Researcher: The target is a helix-turn-helix protein: MLNRALFKAELVKNGYTFKSMANEIGISERTFSTRVKTGDFGSSEIDIMVDRLHIKDPRPVFFAQLVT
The starting design is a 93-residue minibinder: MKESYRRFLKLVEEVAREEGGGDPERERRYLRKLRKHARLFYRIAAYQLSQLPLSPREARRVSRRALRAALRTLVVSSFYDAVEALFRVLKAA

Predicted structure:
């Protein structure tokens, strides 16, 4: 489950928009918006974003249901 | 990181071979699927283990157990189910 608020905060912190991050992971902005809504990013997409956003722990952002 | 990741990739090969049950085509299919997700699984496990007060020997044992469980789940289930399996084992450590 994607934490949308935290994800958007990470984008802003690192100077990304939906369009620019979509370009970075190789999908259209429309597809990116759908992924944000569904929270259903693929593992390769998450891997790229973890690199670009300098995320040390992917759980709070991309797997929020697993945070304890 | 390079040596630990190489050890992890060897584990991927072991799991694909075990789950393939002697069928070269099944083994190749599983290996391809596992390798697709390998880097992210390794990153998640490495970070979570770095937060635990474990000796290097304990960390290797726990990481191998957790990664093996996640890889077996990934062979038969979704990527998200495999991540959940990974965290279940890491929490038990």
């Amino acid at each position: 489950m994607l934490n949308r608020a935290l994800f958007k905060a990470e984008l802003v912190k690192n100077g990304y928009t939906f369009k620019s991050m979509a370009n970075e992971i190789g999908i259209s902005e429309r597809t990116f918006s759908t992924r944000v809504k569904t929270g259903d990013f693929g593992s390769s997409e998450i891997d790229i974003m973890v690199d670009r956003l300098h995320i040390k722990d992917p759980r709070p952002v991309f797997f929020a249901q697993l945070v304890t | 990181m390079k040596e630990s990741y190489r050890r992890f990739l060897k584990l991927v090969e072991e799991v694909a071979r075990e789950e393939g049950g002697g069928d070269p085509e099944r083994e190749r299919r599983y290996l391809r699927k596992l390798r697709k997700h390998a880097r992210l699984f390794y990153r998640i496990a490495a970070y979570q283990l770095s937060q635990l007060p474990l000796s290097p020997r304990e960390a290797r044992r726990v990481s191998r157990r957790a990664l093996r469980a996640a890889l077996r789940t990934l062979v038969v289930s979704s990527f998200y189910d495999a991540v959940e399996a990974l965290f279940r084992v890491l929490k038990a450590a």
Where do they meet?

Modeller: Binder helices 2 and 4 cover a site with acidic residues (target D47, D51, D57) and hydrophobic ones (target I46, P58, F63, L66). Every structure and binding outcome here comes from computation, not measurement.

Researcher: The first trial is R43H/Y47H, in helix 2. How does predicted binding shift, if at all?

Modeller: Sharply downward, with no reliable pose. Binder R43 forms salt bridges with target D47 and D51, while binder Y47 rests against target K56 and D57. Histidine, short and mostly neutral, probably substitutes poorly for arginine, though either replacement could be responsible.

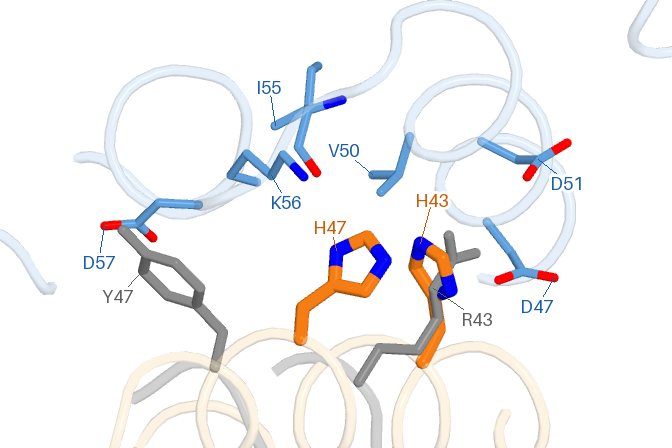
R43H/Y47H near target D47, D51, K56 and D57, with old side chains gray, new ones orange and target residues blue. Only one of the repeated predictions is pictured each time, with dashes for its possible hydrogen bonds; the description keeps to bonds found in a majority of the models.

Researcher: Is R43Y/V83L/E84D predicted to be better, worse or the same as the running best, still the starting design?

Modeller: Far worse, and its placement is uncertain. Tyrosine lacks arginine's charge. In helix 4, leucine adds bulk where V83 meets target F63, and aspartate shortens E84, which touches target L66.

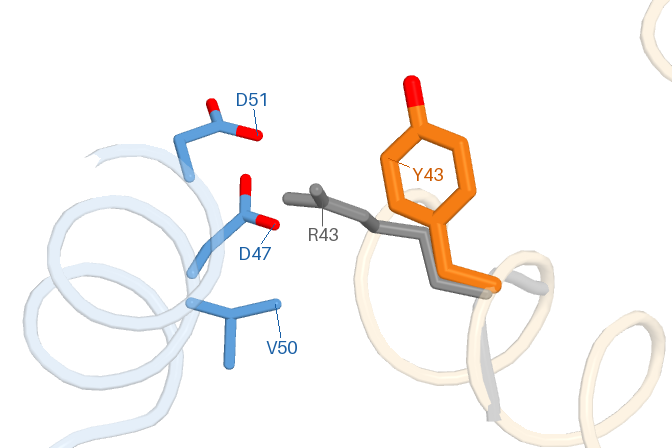
R43Y laid onto the earlier pose, beside target D47, V50 and D51.

Researcher: Is Q48Y/L54R/E84L predicted to be the better binder?

Modeller: No, much worse, with no dependable pose. Binder Q48 hydrogen-bonds to target D57 and R59, which a bulky ring may disrupt. Leucine also removes E84's charge, while the binder's loop residue L54 has no steady contact to lose.

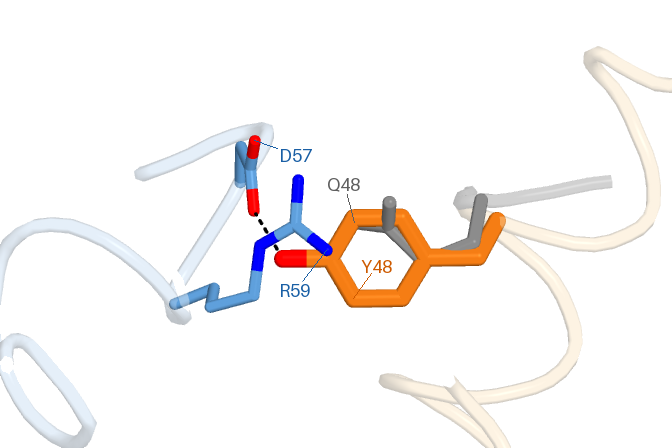
Q48Y beside target D57 and R59.

Researcher: Which way does R39K/L40V/R43Y move predicted binding?

Modeller: Steeply down, leaving the pose unresolved. Lysine keeps R39's charge near target D47 and D51, but tyrosine drops R43's. Valine may also be too short to reach target S43 and I46 as binder L40 does.

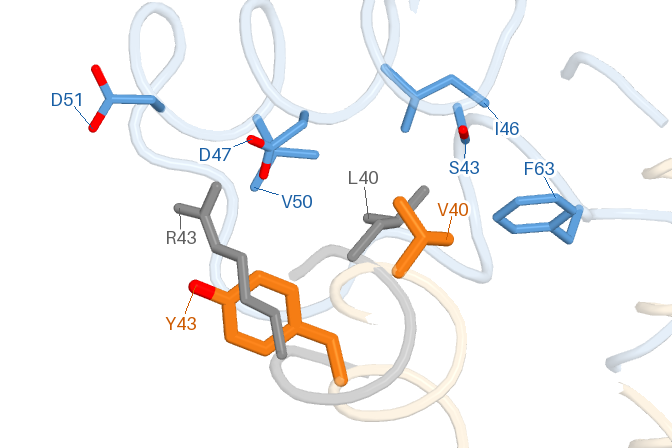
L40V/R43Y near target S43, I46, D47 and D51.

Researcher: How does R39M/F79Y/V83S compare with the running best?

Modeller: Predicted far worse, without a trustworthy pose. Methionine cannot form R39's salt bridges. Binder F79 and V83 both lean on target F63, so adding hydroxyls there may be costly.

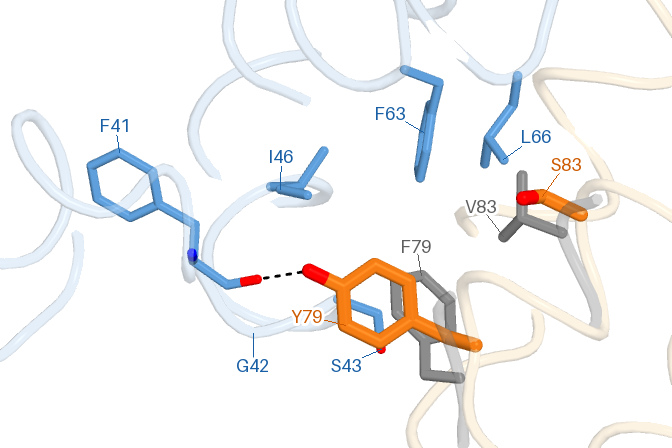
F79Y/V83S near target S43, I46, F63 and L66.

Researcher: Is F79M alone expected to bind better?

Modeller: Yes, and it becomes the running best. Phenylalanine touches target S43, I46 and F63; methionine keeps only F63. Binder L40 gains target P58 and F63, and binder Y80 gains target L66, although Y80 and R43 lose hydrogen bonds to the target backbone. Flexible methionine may let its neighbours settle closer.

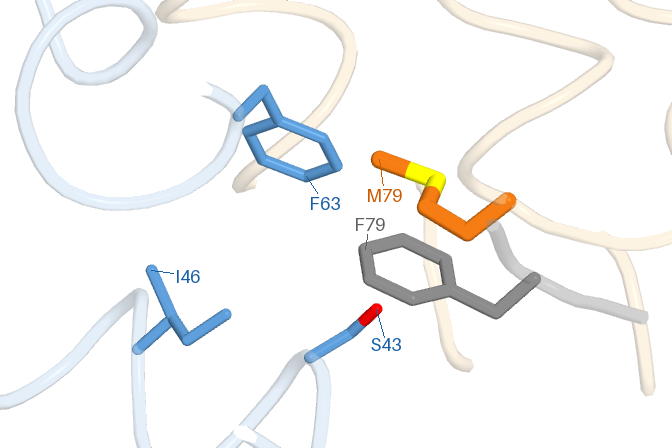
F79M beside target S43, I46 and F63.

Researcher: Does R39M shift predicted binding?

Modeller: Not appreciably, so it is not kept. Methionine still lies against target D47 but loses the salt bridge, and binder R43 loses its own to target D51. Charge at binder position 39 appears dispensable here.

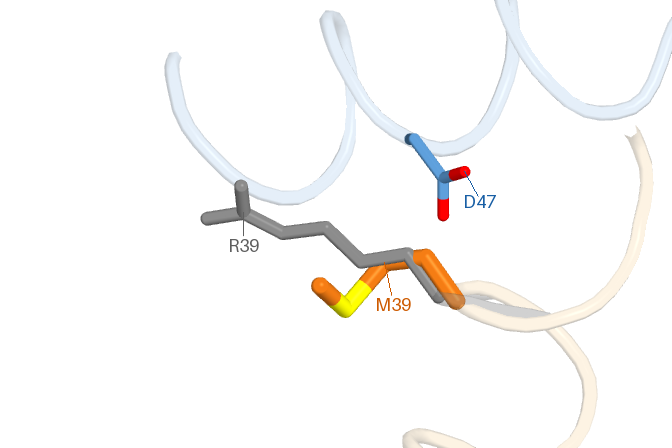
R39M beside target D47.

Researcher: Is Y47F/F87W better, worse or the same in the predictions?

Modeller: Better, and both carry forward. Binder F47 still meets target K56 and D57, suggesting the hydroxyl is unnecessary. Binder W87 offers a broader ring to target R59, which F87 also touches. Binder R39 regains its bridge to target D51, while helix 4 loses contacts with target L66. Neither replacement can be credited alone.

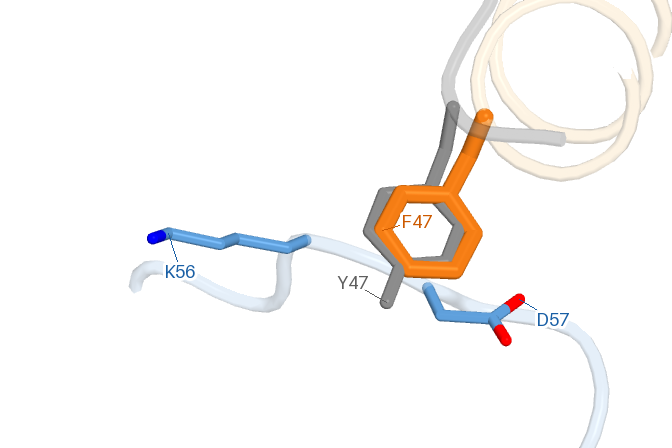
Y47F beside target K56 and D57.

Researcher: Is A46S a predicted improvement?

Modeller: No, it is worse. Neither residue steadily touches the target, but binder R39 loses its bridge to target D51. Serine favors helices less than alanine, so it may unsettle helix 2.

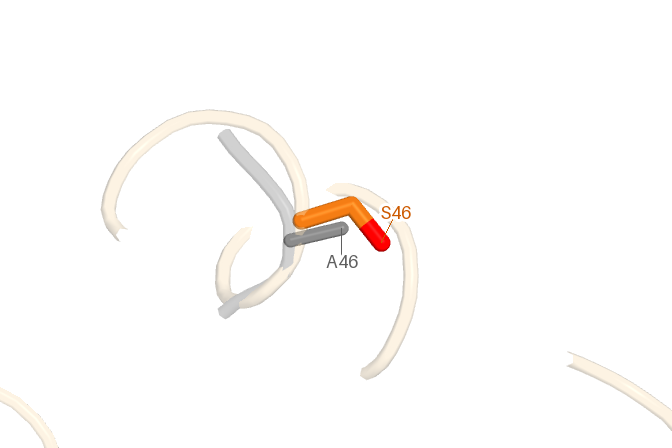
A46S, with no target residue close enough to draw.

Researcher: What happens to predicted binding with R43N/F47I/Y80F?

Modeller: It falls a long way, and no clear pose emerges. Asparagine lacks R43's reach and charge, isoleucine removes the ring against target K56 and D57, and phenylalanine drops Y80's hydroxyl near target F63. Their effects cannot be separated.

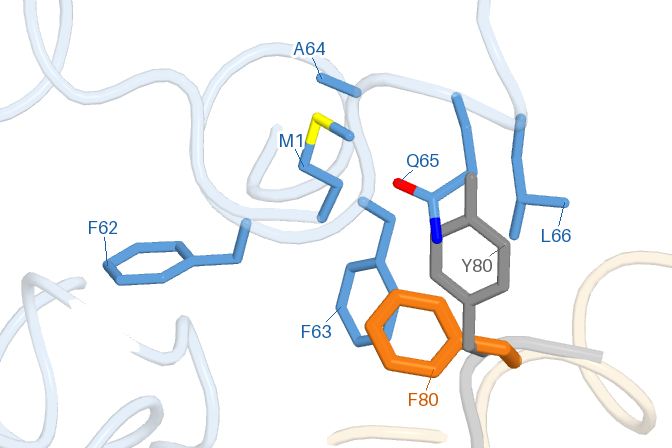
Y80F near target M1, F63 and L66.

Researcher: Where does L40Y/F47N stand against the running best?

Modeller: Predicted much worse, with doubtful placement. Binder L40 nestles among target S43, I46, P58 and F63, where tyrosine probably crowds. Asparagine also gives up F47's broad packing surface.

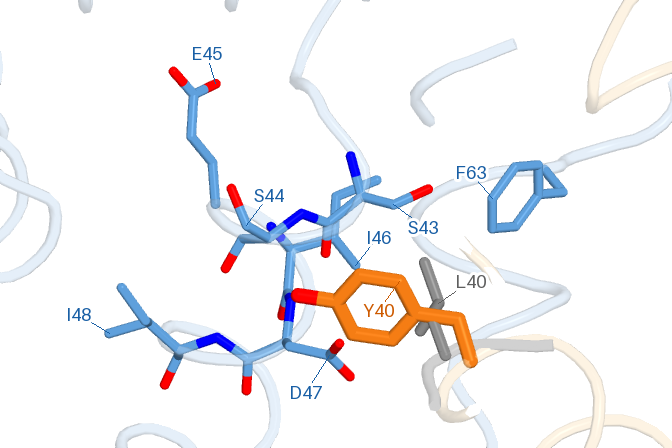
L40Y laid onto the earlier pose, near target S43, I46, D47 and F63.

Researcher: Is L40V/R43F/E84R predicted to bind better?

Modeller: No, far worse, with no convincing pose. Binder E84 only grazes target Q65, so I suspect the shortened L40 and lost R43 salt bridges more than the charge reversal.

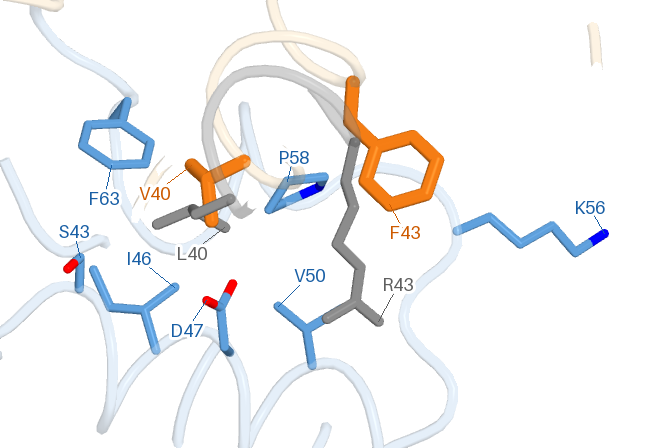
L40V/R43F near target I46, D47, V50 and F63.

Researcher: How does predicted binding respond to K10R/T73V/Y80Q?

Modeller: It rises, giving a new running best. Binder positions 10 and 73, in helices 1 and 3, make no steady target contact. Q80 keeps tyrosine's contact with target F63 and adds hydrogen bonds to the backbone of target M1, F63 and A64. Its amide, both donor and acceptor, plausibly helps, but it is not tested alone.

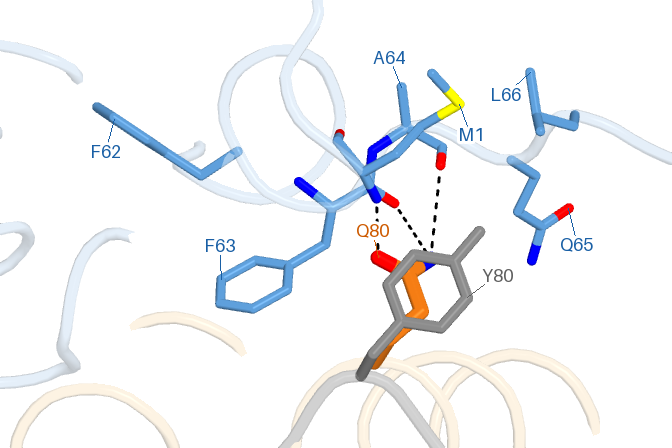
Y80Q near target M1, F63 and A64.

Researcher: Is K36N/R43N/I44T expected to be better, worse or the same?

Modeller: Much worse, and it cannot be placed reliably. Binder K36 merely brushes target S43. The likelier costs are losing R43's charge and putting polar threonine where I44 covers target P58 and F63.

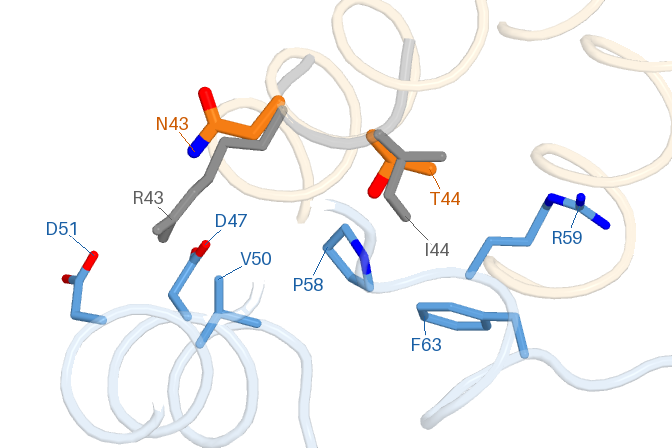
R43N/I44T laid onto the earlier pose, near target D47, D51, P58 and F63.

Researcher: Does R39S/L40M/I44V come out ahead in the predictions?

Modeller: No, far behind. Binder S39 trades salt bridges for a hydrogen bond to target D47. M40 exchanges target S43 for V50, V44 retains target P58 and F63, and binder R43 loses its hydrogen bond to the target backbone. So much packing survives that the contacts hardly explain the drop's size.

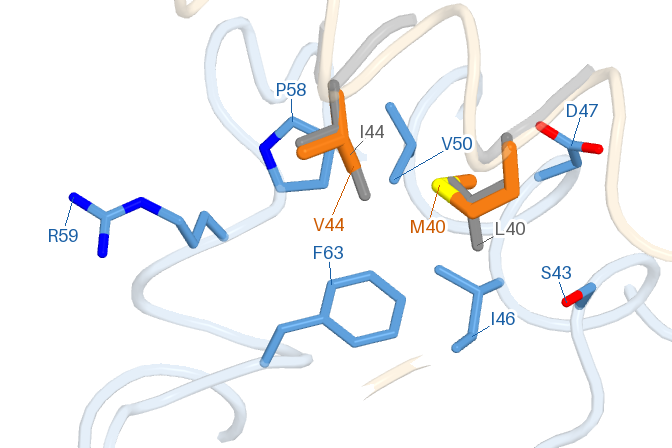
L40M/I44V near target I46, V50, P58 and F63.

Researcher: Which way does Q48H/P56E/M79F shift predicted binding?

Modeller: Upward, and all three are kept. Binder F79 adds target G42 and S43 to methionine's F63 contact. H48 loses glutamine's faint touch on target R59, and binder position 56, in helix 3, has no steady contact either way. Binder I44 gains target R59 and E84 hydrogen-bonds to target Q65, although the bridges to target D51 disappear. Phenylalanine fares worse than methionine earlier, so context probably matters.

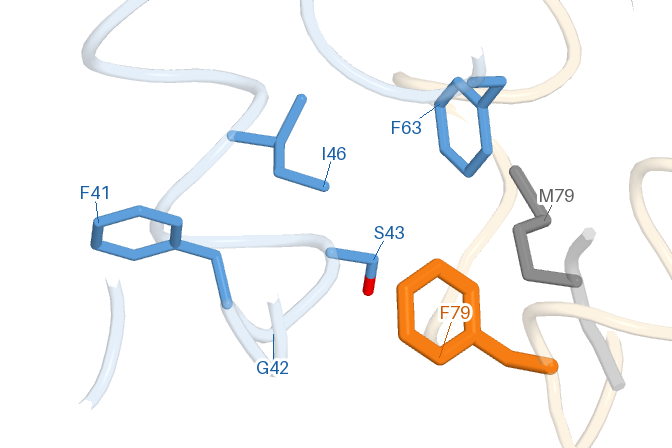
M79F near target G42, S43 and F63.

Researcher: Is S4A/F79M predicted better, worse or level with the running best?

Modeller: Worse. Binder position 4, in helix 1, makes no steady contact. M79 keeps target F63 but loses G42 and S43. The bridges to target D51 return, yet the new contacts with target R59 and Q65 go, perhaps outweighing them.

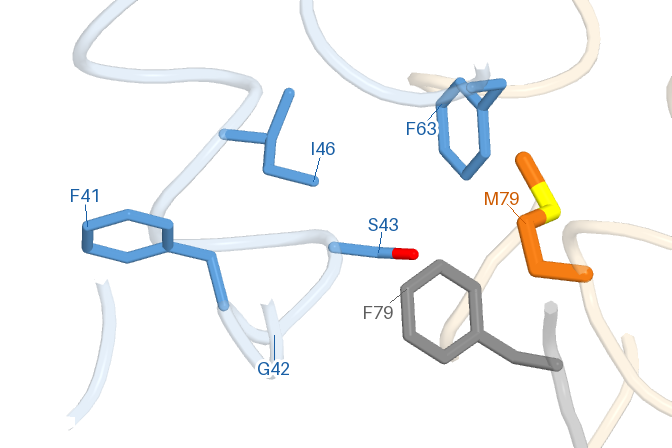
F79M near target G42, S43 and F63.

Researcher: Is R39K/Y42H/F79M the better binder by prediction?

Modeller: Yes, and it becomes the running best. This time M79 retains target G42, S43 and F63. Binder K39 keeps arginine's packing on target D47, and both K39 and R43 now bridge to target D51. Binder position 42 has no steady contact before or after. Having the packing and charge pairs together may explain the gain.

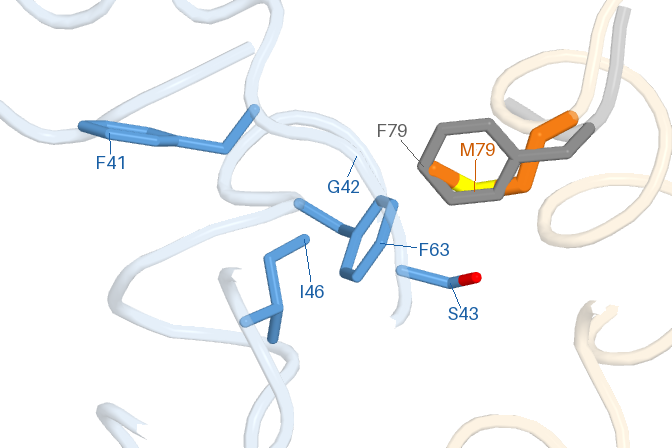
F79M near target G42, S43, I46 and F63.

Researcher: How does predicted binding change with K39Y/L40E/Q80I?

Modeller: It drops greatly, and the binder takes a different pose in which none of these positions steadily touches the target. Glutamate plausibly clashes with L40's hydrophobic surroundings and acidic target D47. Tyrosine removes K39's charge, and isoleucine removes Q80's amide.

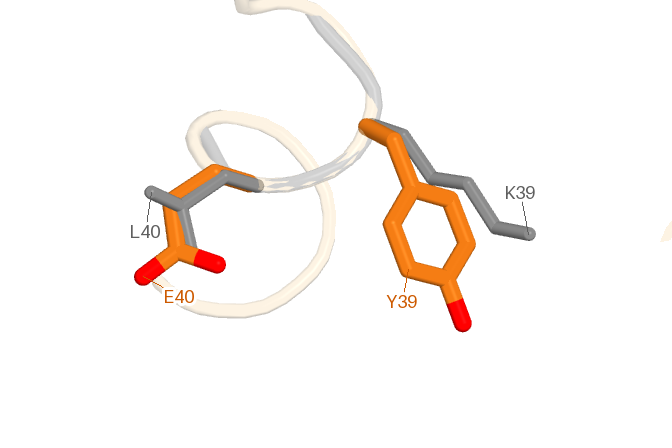
L40E/K39Y with the old binder laid onto the new pose and no target residue close enough to draw.

Researcher: Which design is best overall?

Modeller: The one from the R39K/Y42H/F79M trial, predicted to bind far better than the start, with a confidently modelled interface. It carries K10R/R39K/Y42H/Y47F/Q48H/P56E/T73V/F79M/Y80Q/F87W.
Its sequence is: MKESYRRFLRLVEEVAREEGGGDPERERRYLRKLRKHAKLFHRIAAFHLSQLPLSEREARRVSRRALRAALRVLVVSSMQDAVEALWRVLKAA

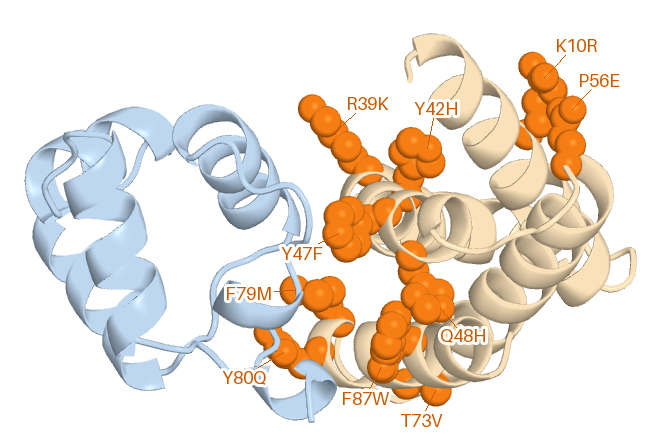
The final complex, with the target pale blue, the binder pale orange and side chains that differ from the start as orange spheres.

Researcher: What does this target want from a binder?

Modeller: The predictions favor positive charge facing target D47 and D51, beside close hydrophobic packing around target I46, P58 and F63. On binder helix 2, that means R43 for the salt bridges and L40 and I44 for packing. Every variant replacing one of these fares far worse, though always alongside other replacements. Binder position 47 suits an aromatic ring against target K56 and D57, while position 39 accepts lysine, arginine or even methionine.

On binder helix 4, they favor methionine or phenylalanine at 79, depending on context, with glutamine at 80 and valine at 83, all against target F63. Binder E84 meets target Q65, and tryptophan at 87 covers target R59 and L66.

They argue against removing binder R43's charge, resizing or charging L40, adding polar groups at 44, 79 or 83, and putting serine at 46, even though that position makes no steady contact with the target.